One arginine stands out on the helical face this antibody is aimed at: long, positively charged, and ringed by acidic side chains from the heavy chain. The target is an ABM domain-containing protein from Cutaneotrichosporon, and the binder is an antibody Fv. Poses and verdicts here are all computed, not measured at the bench, so whether any of these designs really binds is unknown.

The target's sequence: MSFYVIASMRAVSAQAADELAVLFTACREHAEKHEPGTLQYQPVRDMQDPLKFKVFEQYAGPEAVAAHTKTDVYRALGRAGKTLFEGGSKGITIERFQAVDAKGKL

The starting binder, heavy chain then light: VH: EVQLQQSGPELEKPGASVKISCKASGYDFTLSQMNWVKQSNGKSLEWIGNIYVDDDEISYNQKFKGRATLTVDKSSSTAYMQLKSLTSEDSAVYYCARGKNYRPGLDYWGQGTTLTVSS VL: DIQMTQSPASLSASVGETVTITCRASKNVYKFLAWYQQKQGKSPQLLVYNAFLLAEGVPSRFSGSGSGTQFSLKINSLQPEDFGSYYCQHGRDGKRTFGGGTKLEIK

The two are predicted to dock like this:
Amino acid sequence: MSFYVIASMRAVSAQAADELAVLFTACREHAEKHEPGTLQYQPVRDMQDPLKFKVFEQYAGPEAVAAHTKTDVYRALGRAGKTLFEGGSKGITIERFQAVDAKGKL
Amino acid sequence: EVQLQQSGPELEKPGASVKISCKASGYDFTLSQMNWVKQSNGKSLEWIGNIYVDDDEISYNQKFKGRATLTVDKSSSTAYMQLKSLTSEDSAVYYCARGKNYRPGLDYWGQGTTLTVSS
Amino acid sequence: DIQMTQSPASLSASVGETVTITCRASKNVYKFLAWYQQKQGKSPQLLVYNAFLLAEGVPSRFSGSGSGTQFSLKINSLQPEDFGSYYCQHGRDGKRTFGGGTKLEIK
């Protein structure tokens, strides 16, 4: 059963945002090439505030999330967040969702 | 001001061990990684390994794994690199170099420590 | 293991010229690439990180470009202080490998 994640964070500065963009792009490329259980990994910037980021993610299941979080690119992003996110590691908001199925089941 | 001050020159015999220190100042030591780099003949640069100060995670260049040991002392903001089973091929200048946890670049370097290994 | 092939090994140029040094990685390193300058008898100094971002205090005549496996360092309008050795270095997966270096000499 697949599920969805939206991660939200804000960079501390324009330079931090440029550095985060490199890390987000590496995560997306790694997911596309090497993580078959990561069905979507799309980092985005707010169109009016270039310091605001979201990452739209979709996973095939819990095993896919575990595989994603063991990657070196994911760990690099986590380390960067300590200094590049407003609020550091606590400045990230993670929301988790399930698909709404046609029969109304969870 | 960020500074990395390394211990002085070392003269050793083959088979011995050496421990080089690198004292950091002017920044939060725990928000970075310390790297060690060997430079041979004033030319070739070889990465030995790094240590992430906040959680002691270490990576080594395979060439040095088993012979090099990286440690930190957070209370004194000092990193150490120990190299054992020395040979004449270990004669080189050794640098410590800071990296931020999320960057490929090493933005501050120590002055270097010359190691001479001779019989 | 990711190999870094840097070219040329040496380069002669005059003050005021523009030069380009290249570096090729054997595997995709994304933009995790740095460039260094080392003057004789001195420690290396970071010029560029993340392939294109200038380190603090580095003059704008230096620029980096590339991603994946192909990277370049460009130096516009060479100054006398720019002569020395240059190294690229990848930082993928928390590991680091340096290129063989380029010695930039005054013509």
């Amino acid at each position: 059963m697949s599920f969805y994640v939206i991660a939200s964070m804000r960079a501390v500065s324009a330079q931090a945002a440029d550095e985060l963009a490199v890390l987000f792009t590496a995560c997306r490329e790694h997911a596309e090439k090497h993580e078959p259980g990561t069905l979507q990994y799309q980092p985005v910037r707010d169109m009016q505030d270039p310091l605001k980021f979201k990452v739209f993610e979709q996973y095939a299941g819990p095993e896919a999330v575990a595989a994603h979080t063991k990657t070196d690119v994911y760990r690099a992003l986590g380390r960067a967040g300590k200094t590049l996110f407003e609020g550091g590691s606590k400045g990230i908001t993670i929301e988790r969702f399930q698909a709404v199925d046609a029969k109304g089941k969870l | 001001e960020v500074q990395l001050q390394q211990s002085g020159p070392e003269l050793e015999k083959p088979g011995a061990s050496v421990k080089i220190s690198c004292k950091a100042s002017g920044y939060d030591f725990t928000l970075s990684q310390m790297n060690w780099v060997k430079q041979s003949n004033g030319k070739s640069l070889e990465w030995i390994g790094n240590i992430y100060v906040d959680d002691d995670e270490i990576s080594y260049n395979q060439k040095f794994k088993g012979r090099a040991t990286l440690t930190v002392d957070k209370s004194s903001s000092t990193a150490y690199m120990q190299l054992k089973s020395l040979t004449s091929e270990d004669s080189a200048v050794y640098y410590c170099a800071r990296g931020k946890n999320y960057r490929p670049g090493l933005d501050y370097w120590g002055q270097g420590t010359t190691l001479t290994v001779s019989s | 293991d990711i190999q870094m092939t840097q070219s040329p090994a040496s380069l002669s140029a005059s003050v005021g010229e523009t030069v380009t040094i290249t570096c090729r990685a054997s595997k995709n390193v994304y933009k995790f690439l740095a460039w260094y300058q080392q003057k004789q008898g001195k420690s290396p100094q970071l010029l560029v990180y993340n392939a294109f971002l200038l380190a603090e205090g580095v003059p704008s005549r230096f620029s980096g470009s590339g991603s994946g496996t192909q990277f370049s360092l460009k130096i516009n309008s060479l100054q006398p202080e720019d002569f020395g050795s240059y190294y690229c270095q990848h930082g993928r997966d928390g590991k680091r490998t340096f290129g063989g270096g380029t010695k930039l000499e005054i013509k």

Numbering simply runs along each chain. The arginine is the target's R79. In the starting model, heavy D54, D55 and E57 (CDR-H2) form salt bridges with it, while heavy Y52 and N101 lie against it. Heavy R103 (CDR-H3) pairs with the target's E19. The light chain covers a greasier patch, with Y30 and F32 (CDR-L1) on A26 and F32 also on V22 and L23. Light D93 (CDR-L3) sits uncomfortably near the target's D72, acid beside acid.

Q: The first step is a single swap in the light-chain framework, Y49K. Is the variant a weaker or stronger partner for the target?

A: Weaker, by the model's prediction. Light Y49 hydrogen-bonds to the target's Q15 and E19 and rests against E19. The variant's pose is too uncertain to show what K49 does instead. Lysine could offer E19 a positive charge, but it gives up the tyrosine's ring and hydroxyl, which probably matters more. The start remains the best design so far.

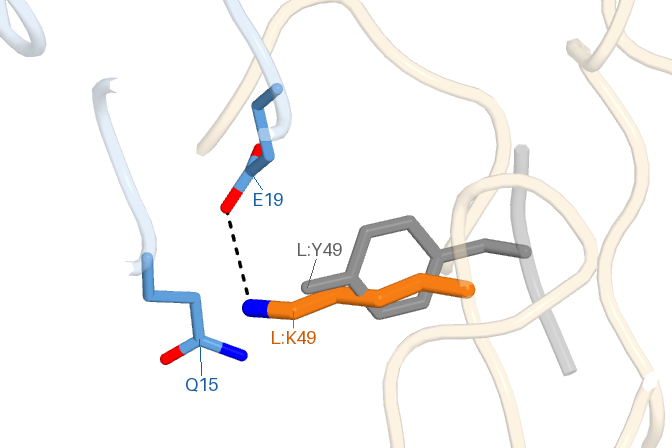
Light Y49K, with the old side chain in gray, the new one in orange and the target's Q15 and E19 in blue. The close-ups each come from a single predicted structure, whose polar contacts are dashed; the discussion ignores those that don't recur across predictions.

Q: Now four swaps together: heavy D54N/Y102F and light Y30H/N50T. Does this variant outperform the best design so far at binding?

A: No, it is predicted to underperform. Heavy D54 bridges to R79 and K82, heavy Y102 (CDR-H3) covers A80 and L84, light Y30 sits on A26 and E29, and light N50 (CDR-L2) touches V22. The model places none of the replacements reliably. Asparagine has no charge to give R79 and K82, a likely cost, though the four swaps can't be separated. The start stays.

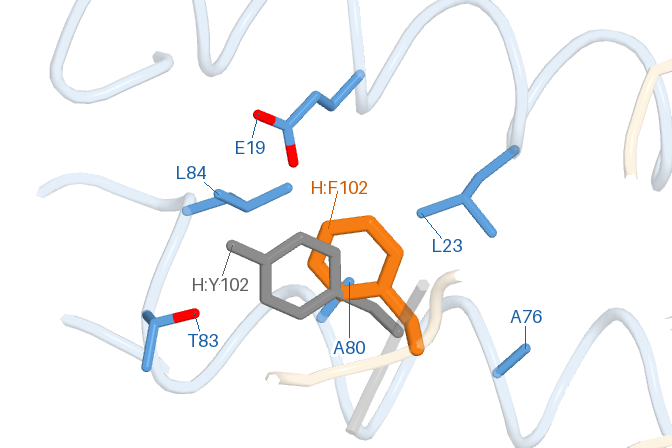
Heavy Y102F, laid onto the earlier design's pose, near the target's E19, L23, A76, A80, T83 and L84.

Q: Next come heavy D55Y and light Y30N/F32Y. Can you tell me whether they improve or worsen binding to the target?

A: They worsen it, the model suggests. Heavy D55 gives up its salt bridge partner role with R79, light Y30 its cover on A26 and E29, and light F32 its place against V22, L23 and A26. No trustworthy new contacts can be read. Putting polar groups on a greasy patch may be part of the trouble, but no swap is tested alone. The start is kept.

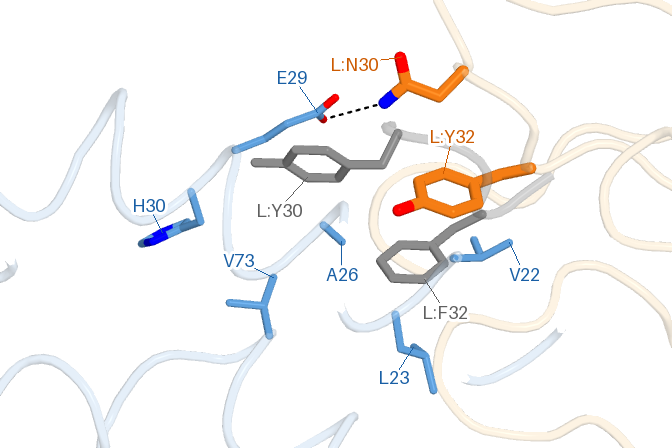
Light F32Y and Y30N, with the target's V22, L23, A26, E29, H30 and V73.

Q: One swap in CDR-L2, light L53M. Is the variant a weaker or stronger partner for the target?

A: Stronger, and by a large predicted margin. Light L53 only grazes the target's E19, whereas M53 lies against both D18 and E19. Methionine is unbranched and flexible, so it can probably settle along these side chains where leucine falls short. As the only swap, it owns the gain. Light M53 is carried forward in the new best design so far.

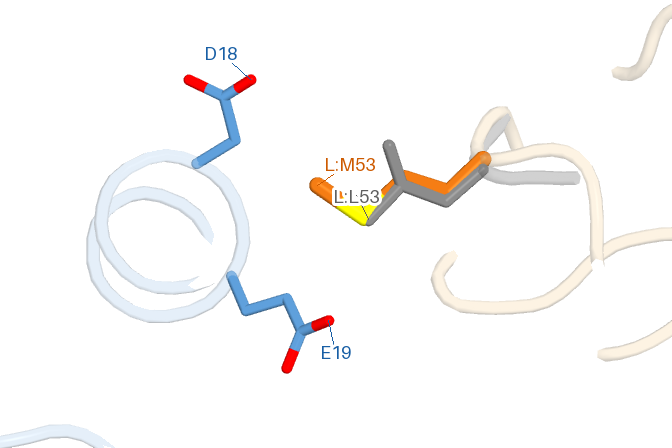
Light L53M beside the target's D18 and E19.

Q: With M53 in place, the next step combines heavy Y52N with light K31V/F32L/Y49N. Does it outperform the best design so far at binding?

A: No, it is expected to underperform badly. Heavy Y52 rests on R79, light K31 (CDR-L1) on V22, light F32 on V22, L23 and A26, and light Y49 on E19, with hydrogen bonds to Q15 and E19. The variant has no dependable pose. Three aromatic rings vanish at once, a plausible reason for so large a fall, though the shares are unknown. The M53 design stands.

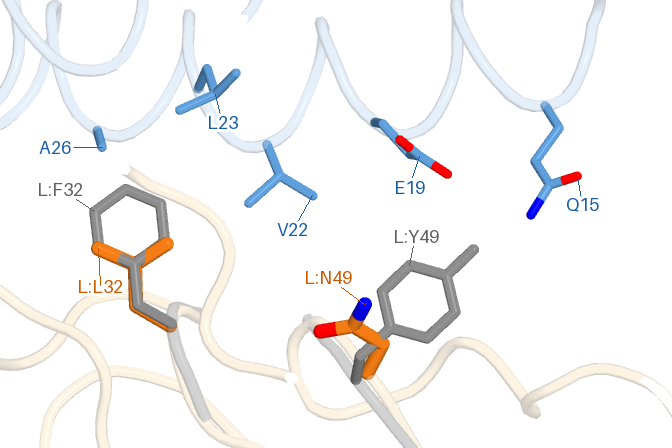
Light F32L and Y49N, laid onto the earlier design's pose, near the target's Q15, E19, V22, L23 and A26.

Q: This step adds rings: heavy Q33Y and light L33F/M53F. Do they improve or worsen binding to the target?

A: They worsen it, and the predicted drop is large. Heavy Q33 (CDR-H1) and light L33 (CDR-L1) have no lasting contact with the target, so only light M53, on D18 and E19, has a direct grip to lose. Phenylalanine is stiffer than methionine and may not fit there as well, but the model gives no clear view, and the other two swaps could share the blame. M53 stays.

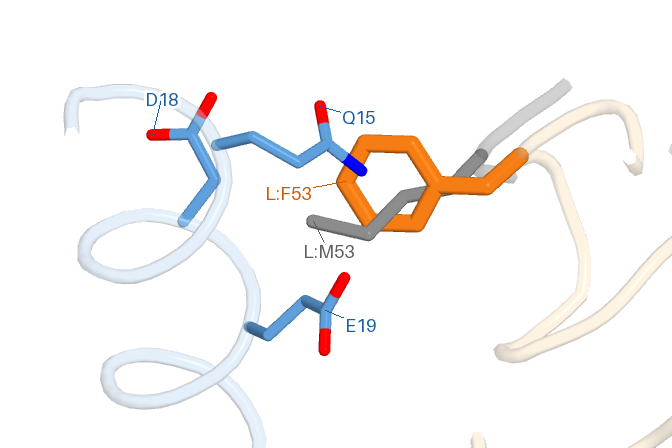
Light M53F near the target's Q15, D18 and E19.

Q: Two heavy-chain swaps in CDR-H3, Y102I/R103G, join light Y30S/F32Y. Is the variant a weaker or stronger partner for the target?

A: Much weaker, according to the prediction. Heavy Y102 now hydrogen-bonds to E19 and covers E19, A80 and L84, and heavy R103 bridges to E19. Light Y30 and F32 hold the patch around A26. None of the new side chains can be placed with confidence. Glycine has no side chain to answer E19's charge, one likely loss among four. The best design so far is unchanged.

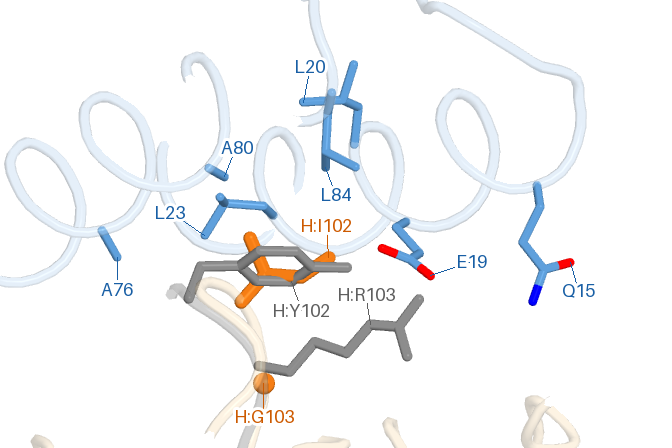
Heavy Y102I and R103G near the target's Q15, E19, L20, L23, A76, A80 and L84.

Q: Heavy Y52H comes with light Y30R/Y49V/M53L. Does this variant outperform the best design so far at binding?

A: No, the model has it far behind. Heavy Y52 leaves R79, light Y30 leaves A26 and E29, light Y49 leaves Q15 and E19, and light M53 leaves D18 and E19, with nothing reliable seen in their place. Light M53L undoes a swap that brought a large predicted gain alone, so it probably contributes; the others can't be judged. Nothing is carried forward.

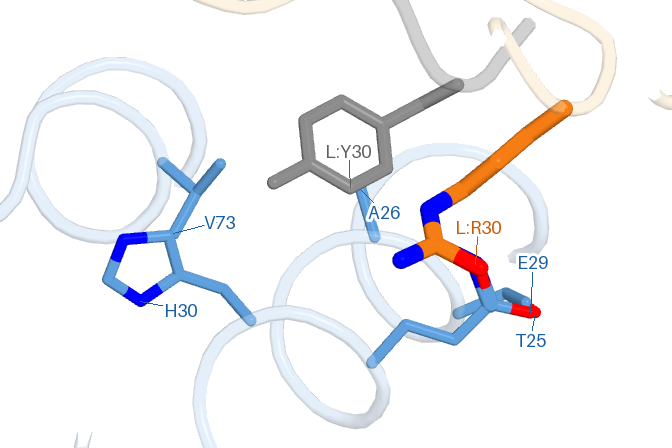
Light Y30R near the target's T25, A26, E29, H30 and V73.

Q: Three swaps now: heavy V53T/N101F and light D93G. Do they improve or worsen binding to the target?

A: They improve it, the model predicts. Heavy F101 covers K82 as well as R79, where N101 had only R79. With light D93 gone, its neighbor R92 packs against D72 and forms a salt bridge with it. Removing an acid beside an acid is a sensible reason, but the credit is shared. Heavy T53, like V53, has no steady contact, and light F32 loses V22. All three swaps go forward.

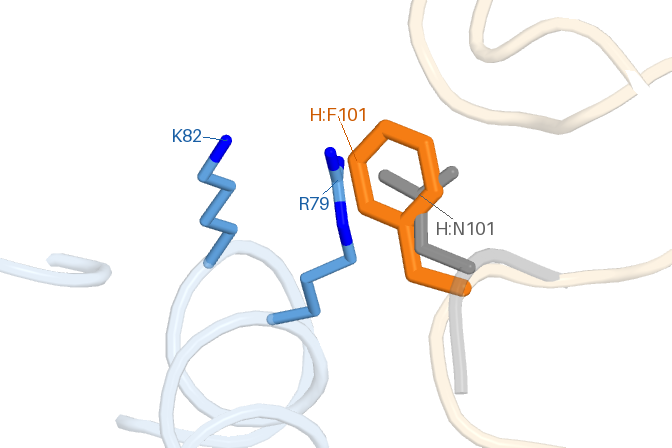
Heavy N101F beside the target's R79 and K82.

Q: From there, heavy Y52Q/D56G/I58T and light G94D are swapped together. Is the variant a weaker or stronger partner for the target?

A: Stronger, by prediction. Heavy Q52 still rests on R79 as Y52 did, and the other three positions have no steady contact before or after. The changes appear next door: heavy F101 trades K82 for R75 and A76, and heavy Y102 gains A76 while letting go of E19. The contacts don't say which swap deserves credit. All four join the new best design so far.

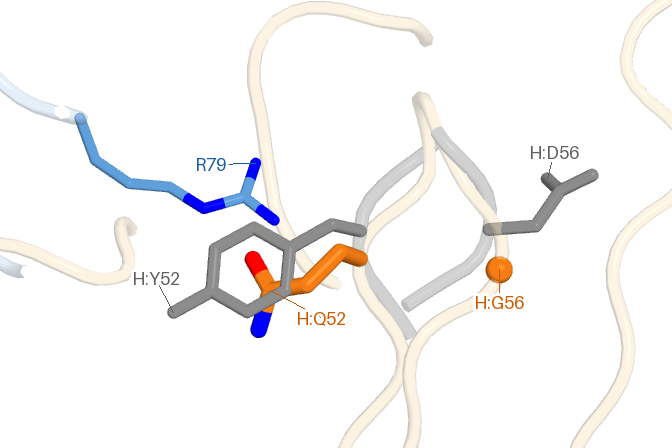
Heavy Y52Q and D56G beside the target's R79.

Q: Light M53W is tried alone. Does it outperform the best design so far at binding?

A: No, it is predicted to underperform. Light W53 keeps M53's contacts with D18 and E19 and even adds V22. Yet light Y49 loses its hydrogen bond and packing on E19, and heavy Y102 loses a hydrogen bond to T83. Tryptophan's bulk probably crowds its neighbors, so more contact at one position costs contact at others. M53 is retained.

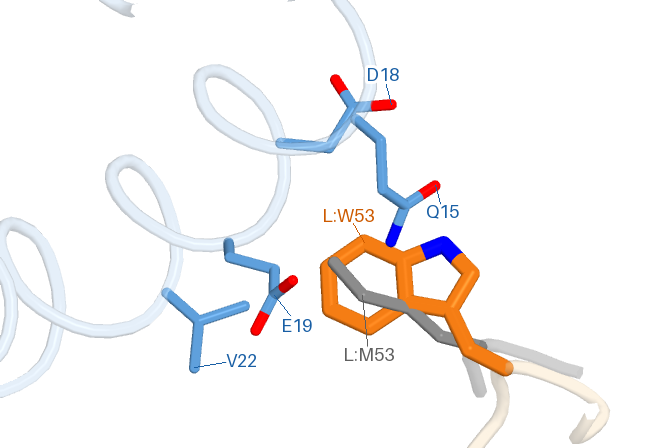
Light M53W near the target's Q15, D18, E19 and V22.

Q: Heavy Q52Y/R103S go in with light G93N/D94G. Do they improve or worsen binding to the target?

A: They worsen it, as modelled. Heavy Y52 stays on R79 and light N93 gains packing on D72, but heavy S103 keeps nothing of R103's salt bridge and packing on E19. Heavy F101 also slides from R75 and A76 to K82, and Y102 drops T83. Losing the charge opposite E19 is the likeliest cost, though the swaps aren't isolated. The best design so far holds.

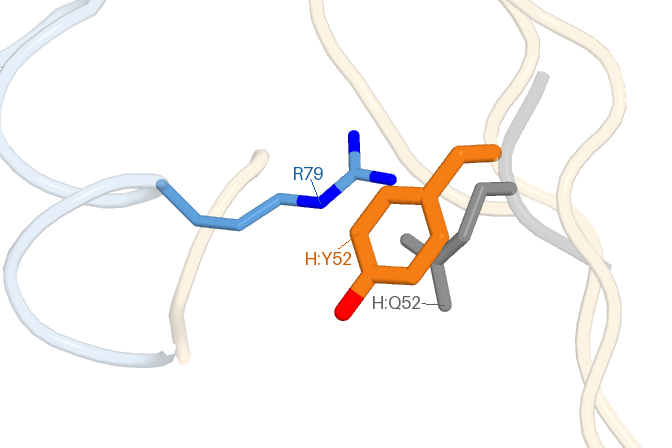
Heavy Q52Y beside the target's R79.

Q: Heavy D54N/F101L and light F52I come together. Is the variant a weaker or stronger partner for the target?

A: Weaker, the model indicates. Heavy N54 loses the salt bridges to R79 and K82, L101 keeps R79 but not R75 or A76, and light I52 (CDR-L2) leaves V22. Heavy D55 and E57 also lose salt bridges, to R79 and R75 respectively. A new hydrogen bond from heavy Y102 to E19 doesn't make up for it. Lost negative charge among target arginines is a fair explanation, if a shared one. Nothing changes in the best design.

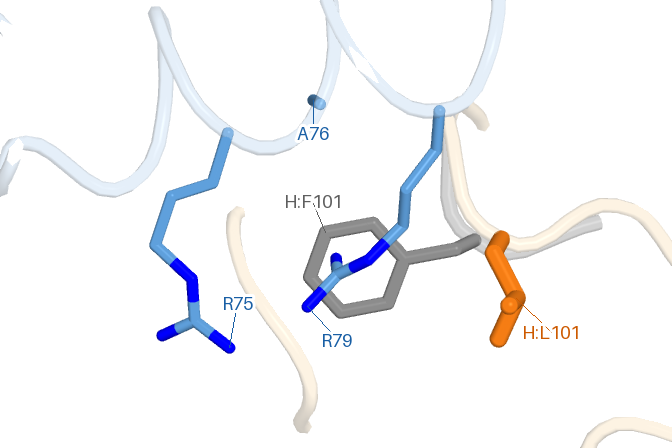
Heavy F101L near the target's R75, A76 and R79.

Q: Heavy Y102W is paired with light Y30L/R92N. Does the variant outperform the best design so far at binding?

A: No, it is expected to underperform. Heavy W102 covers L23, A76, R79, A80 and L84, but swaps the T83 hydrogen bond for one to E19. Light L30 keeps A26 and E29 but loses H30 and V73, and light N92 loses D72 altogether. Asparagine can't replace arginine's charge beside D72, a probable part of the loss. The previous best remains.

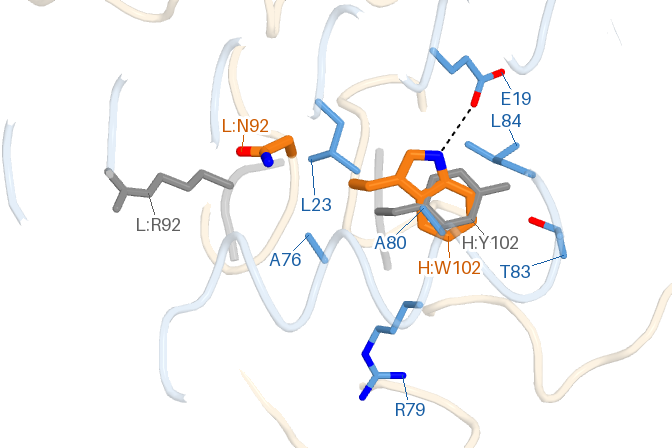
Heavy Y102W and light R92N near the target's E19, L23, A76, R79, A80, T83 and L84.

Q: Heavy Q52Y/E57D/F101Y are joined by light G93F. Do they improve or worsen binding to the target?

A: They worsen it, by a large predicted margin. Light F93 packs on D72 and its backbone hydrogen-bonds there, yet heavy D57, one carbon shorter than E57, keeps R79 and loses R75. Heavy Y101 trades R75 and A76 for K82, and heavy Y102 loses T83. The shorter acid's reach may matter, but no single swap can be blamed. The best design so far is untouched.

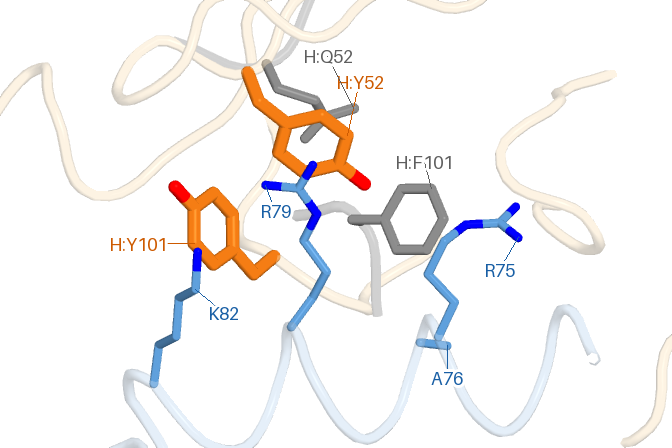
Heavy F101Y and Q52Y near the target's R75, A76, R79 and K82.

Q: Heavy Q52F stands alone. Is the variant a weaker or stronger partner for the target?

A: Apparently neither; the prediction shows no clear difference. F52 rests on R79 just as Q52 does. Heavy F101 moves from R75 and A76 to K82, and Y102 leaves A76, without a clear predicted penalty. Both side chains can probably lie along the arginine. Q52 is kept.

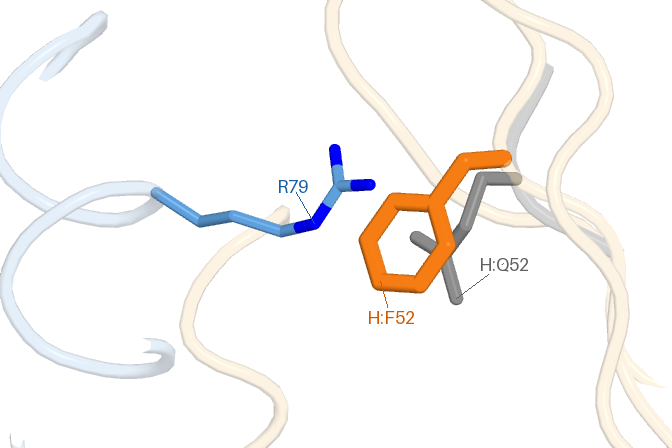
Heavy Q52F beside the target's R79.

Q: Light F52R is another single swap. Does it outperform the best design so far at binding?

A: No, the two are predicted to perform alike. Light F52 gives up V22, and R52 finds no steady contact of its own. Heavy Y102 also loses its T83 hydrogen bond, and light M53 its hold on E19. V22 still has other light-chain neighbors, which may be why the loss is small. F52 stays.

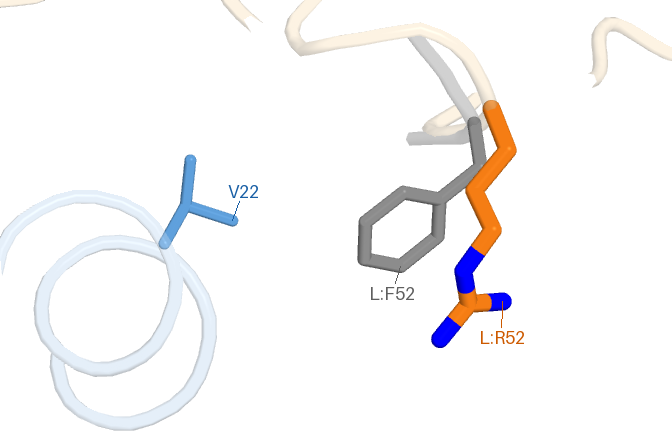
Light F52R near the target's V22.

Q: And heavy D55I, alone? Does it improve or worsen binding to the target?

A: Neither; it looks neutral in the model. I55 loses the salt bridge with R79, heavy Q52 comes off R79, and heavy Y102 loses T83. Heavy D54 and E57 remain as acids facing the arginine, so D55 is probably a spare. D55 is kept, and the best design so far closes the series as the overall best, predicted far stronger than the start.

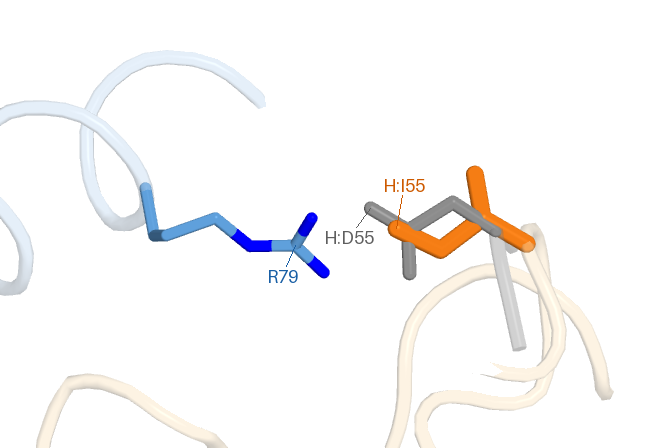
Heavy D55I beside the target's R79.

The overall best carries heavy Y52Q/V53T/D56G/I58T/N101F and light L53M/D93G/G94D: VH: EVQLQQSGPELEKPGASVKISCKASGYDFTLSQMNWVKQSNGKSLEWIGNIQTDDGETSYNQKFKGRATLTVDKSSSTAYMQLKSLTSEDSAVYYCARGKFYRPGLDYWGQGTTLTVSS VL: DIQMTQSPASLSASVGETVTITCRASKNVYKFLAWYQQKQGKSPQLLVYNAFMLAEGVPSRFSGSGSGTQFSLKINSLQPEDFGSYYCQHGRGDKRTFGGGTKLEIK

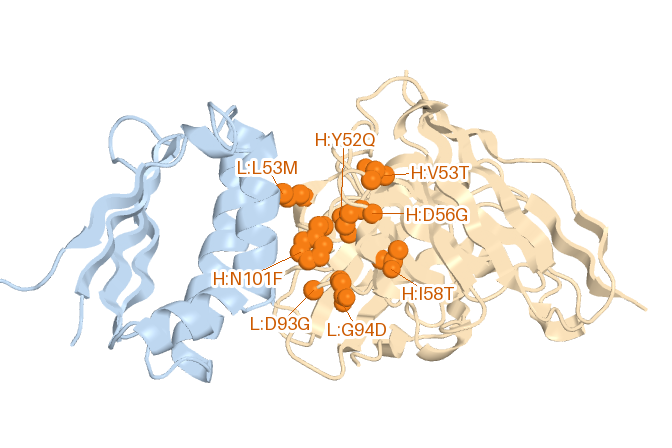
The whole final complex, target pale blue and binder pale orange, with the side chains that differ from the start as orange spheres.

So what does this target want? The predictions favor acids around its R79, R75 and K82. Heavy D54 and E57 look worth keeping, though each was changed only in company, while D55 seems dispensable. Heavy 52 needs something that can lie on R79, and glutamine or phenylalanine serves about equally. At heavy 101, phenylalanine is the favored choice; leucine and tyrosine appeared only in losing mixtures. Heavy Y102 and R103 are best left alone, the latter as a positive charge for E19.

On the light chain, the predictions favor aromatic Y30 and F32 over the greasy patch, again with shared evidence, and Y49 beside Q15 and E19, where lysine alone did worse. Position 53 has the clearest lesson: methionine beats leucine by a wide margin, and tryptophan is too much. Near D72, they favor keeping R92 and avoiding an acid at 93. Light 52 tolerates change. Above all, avoid judging a swap by its own contacts alone, because a bulky newcomer can loosen its neighbors' grip.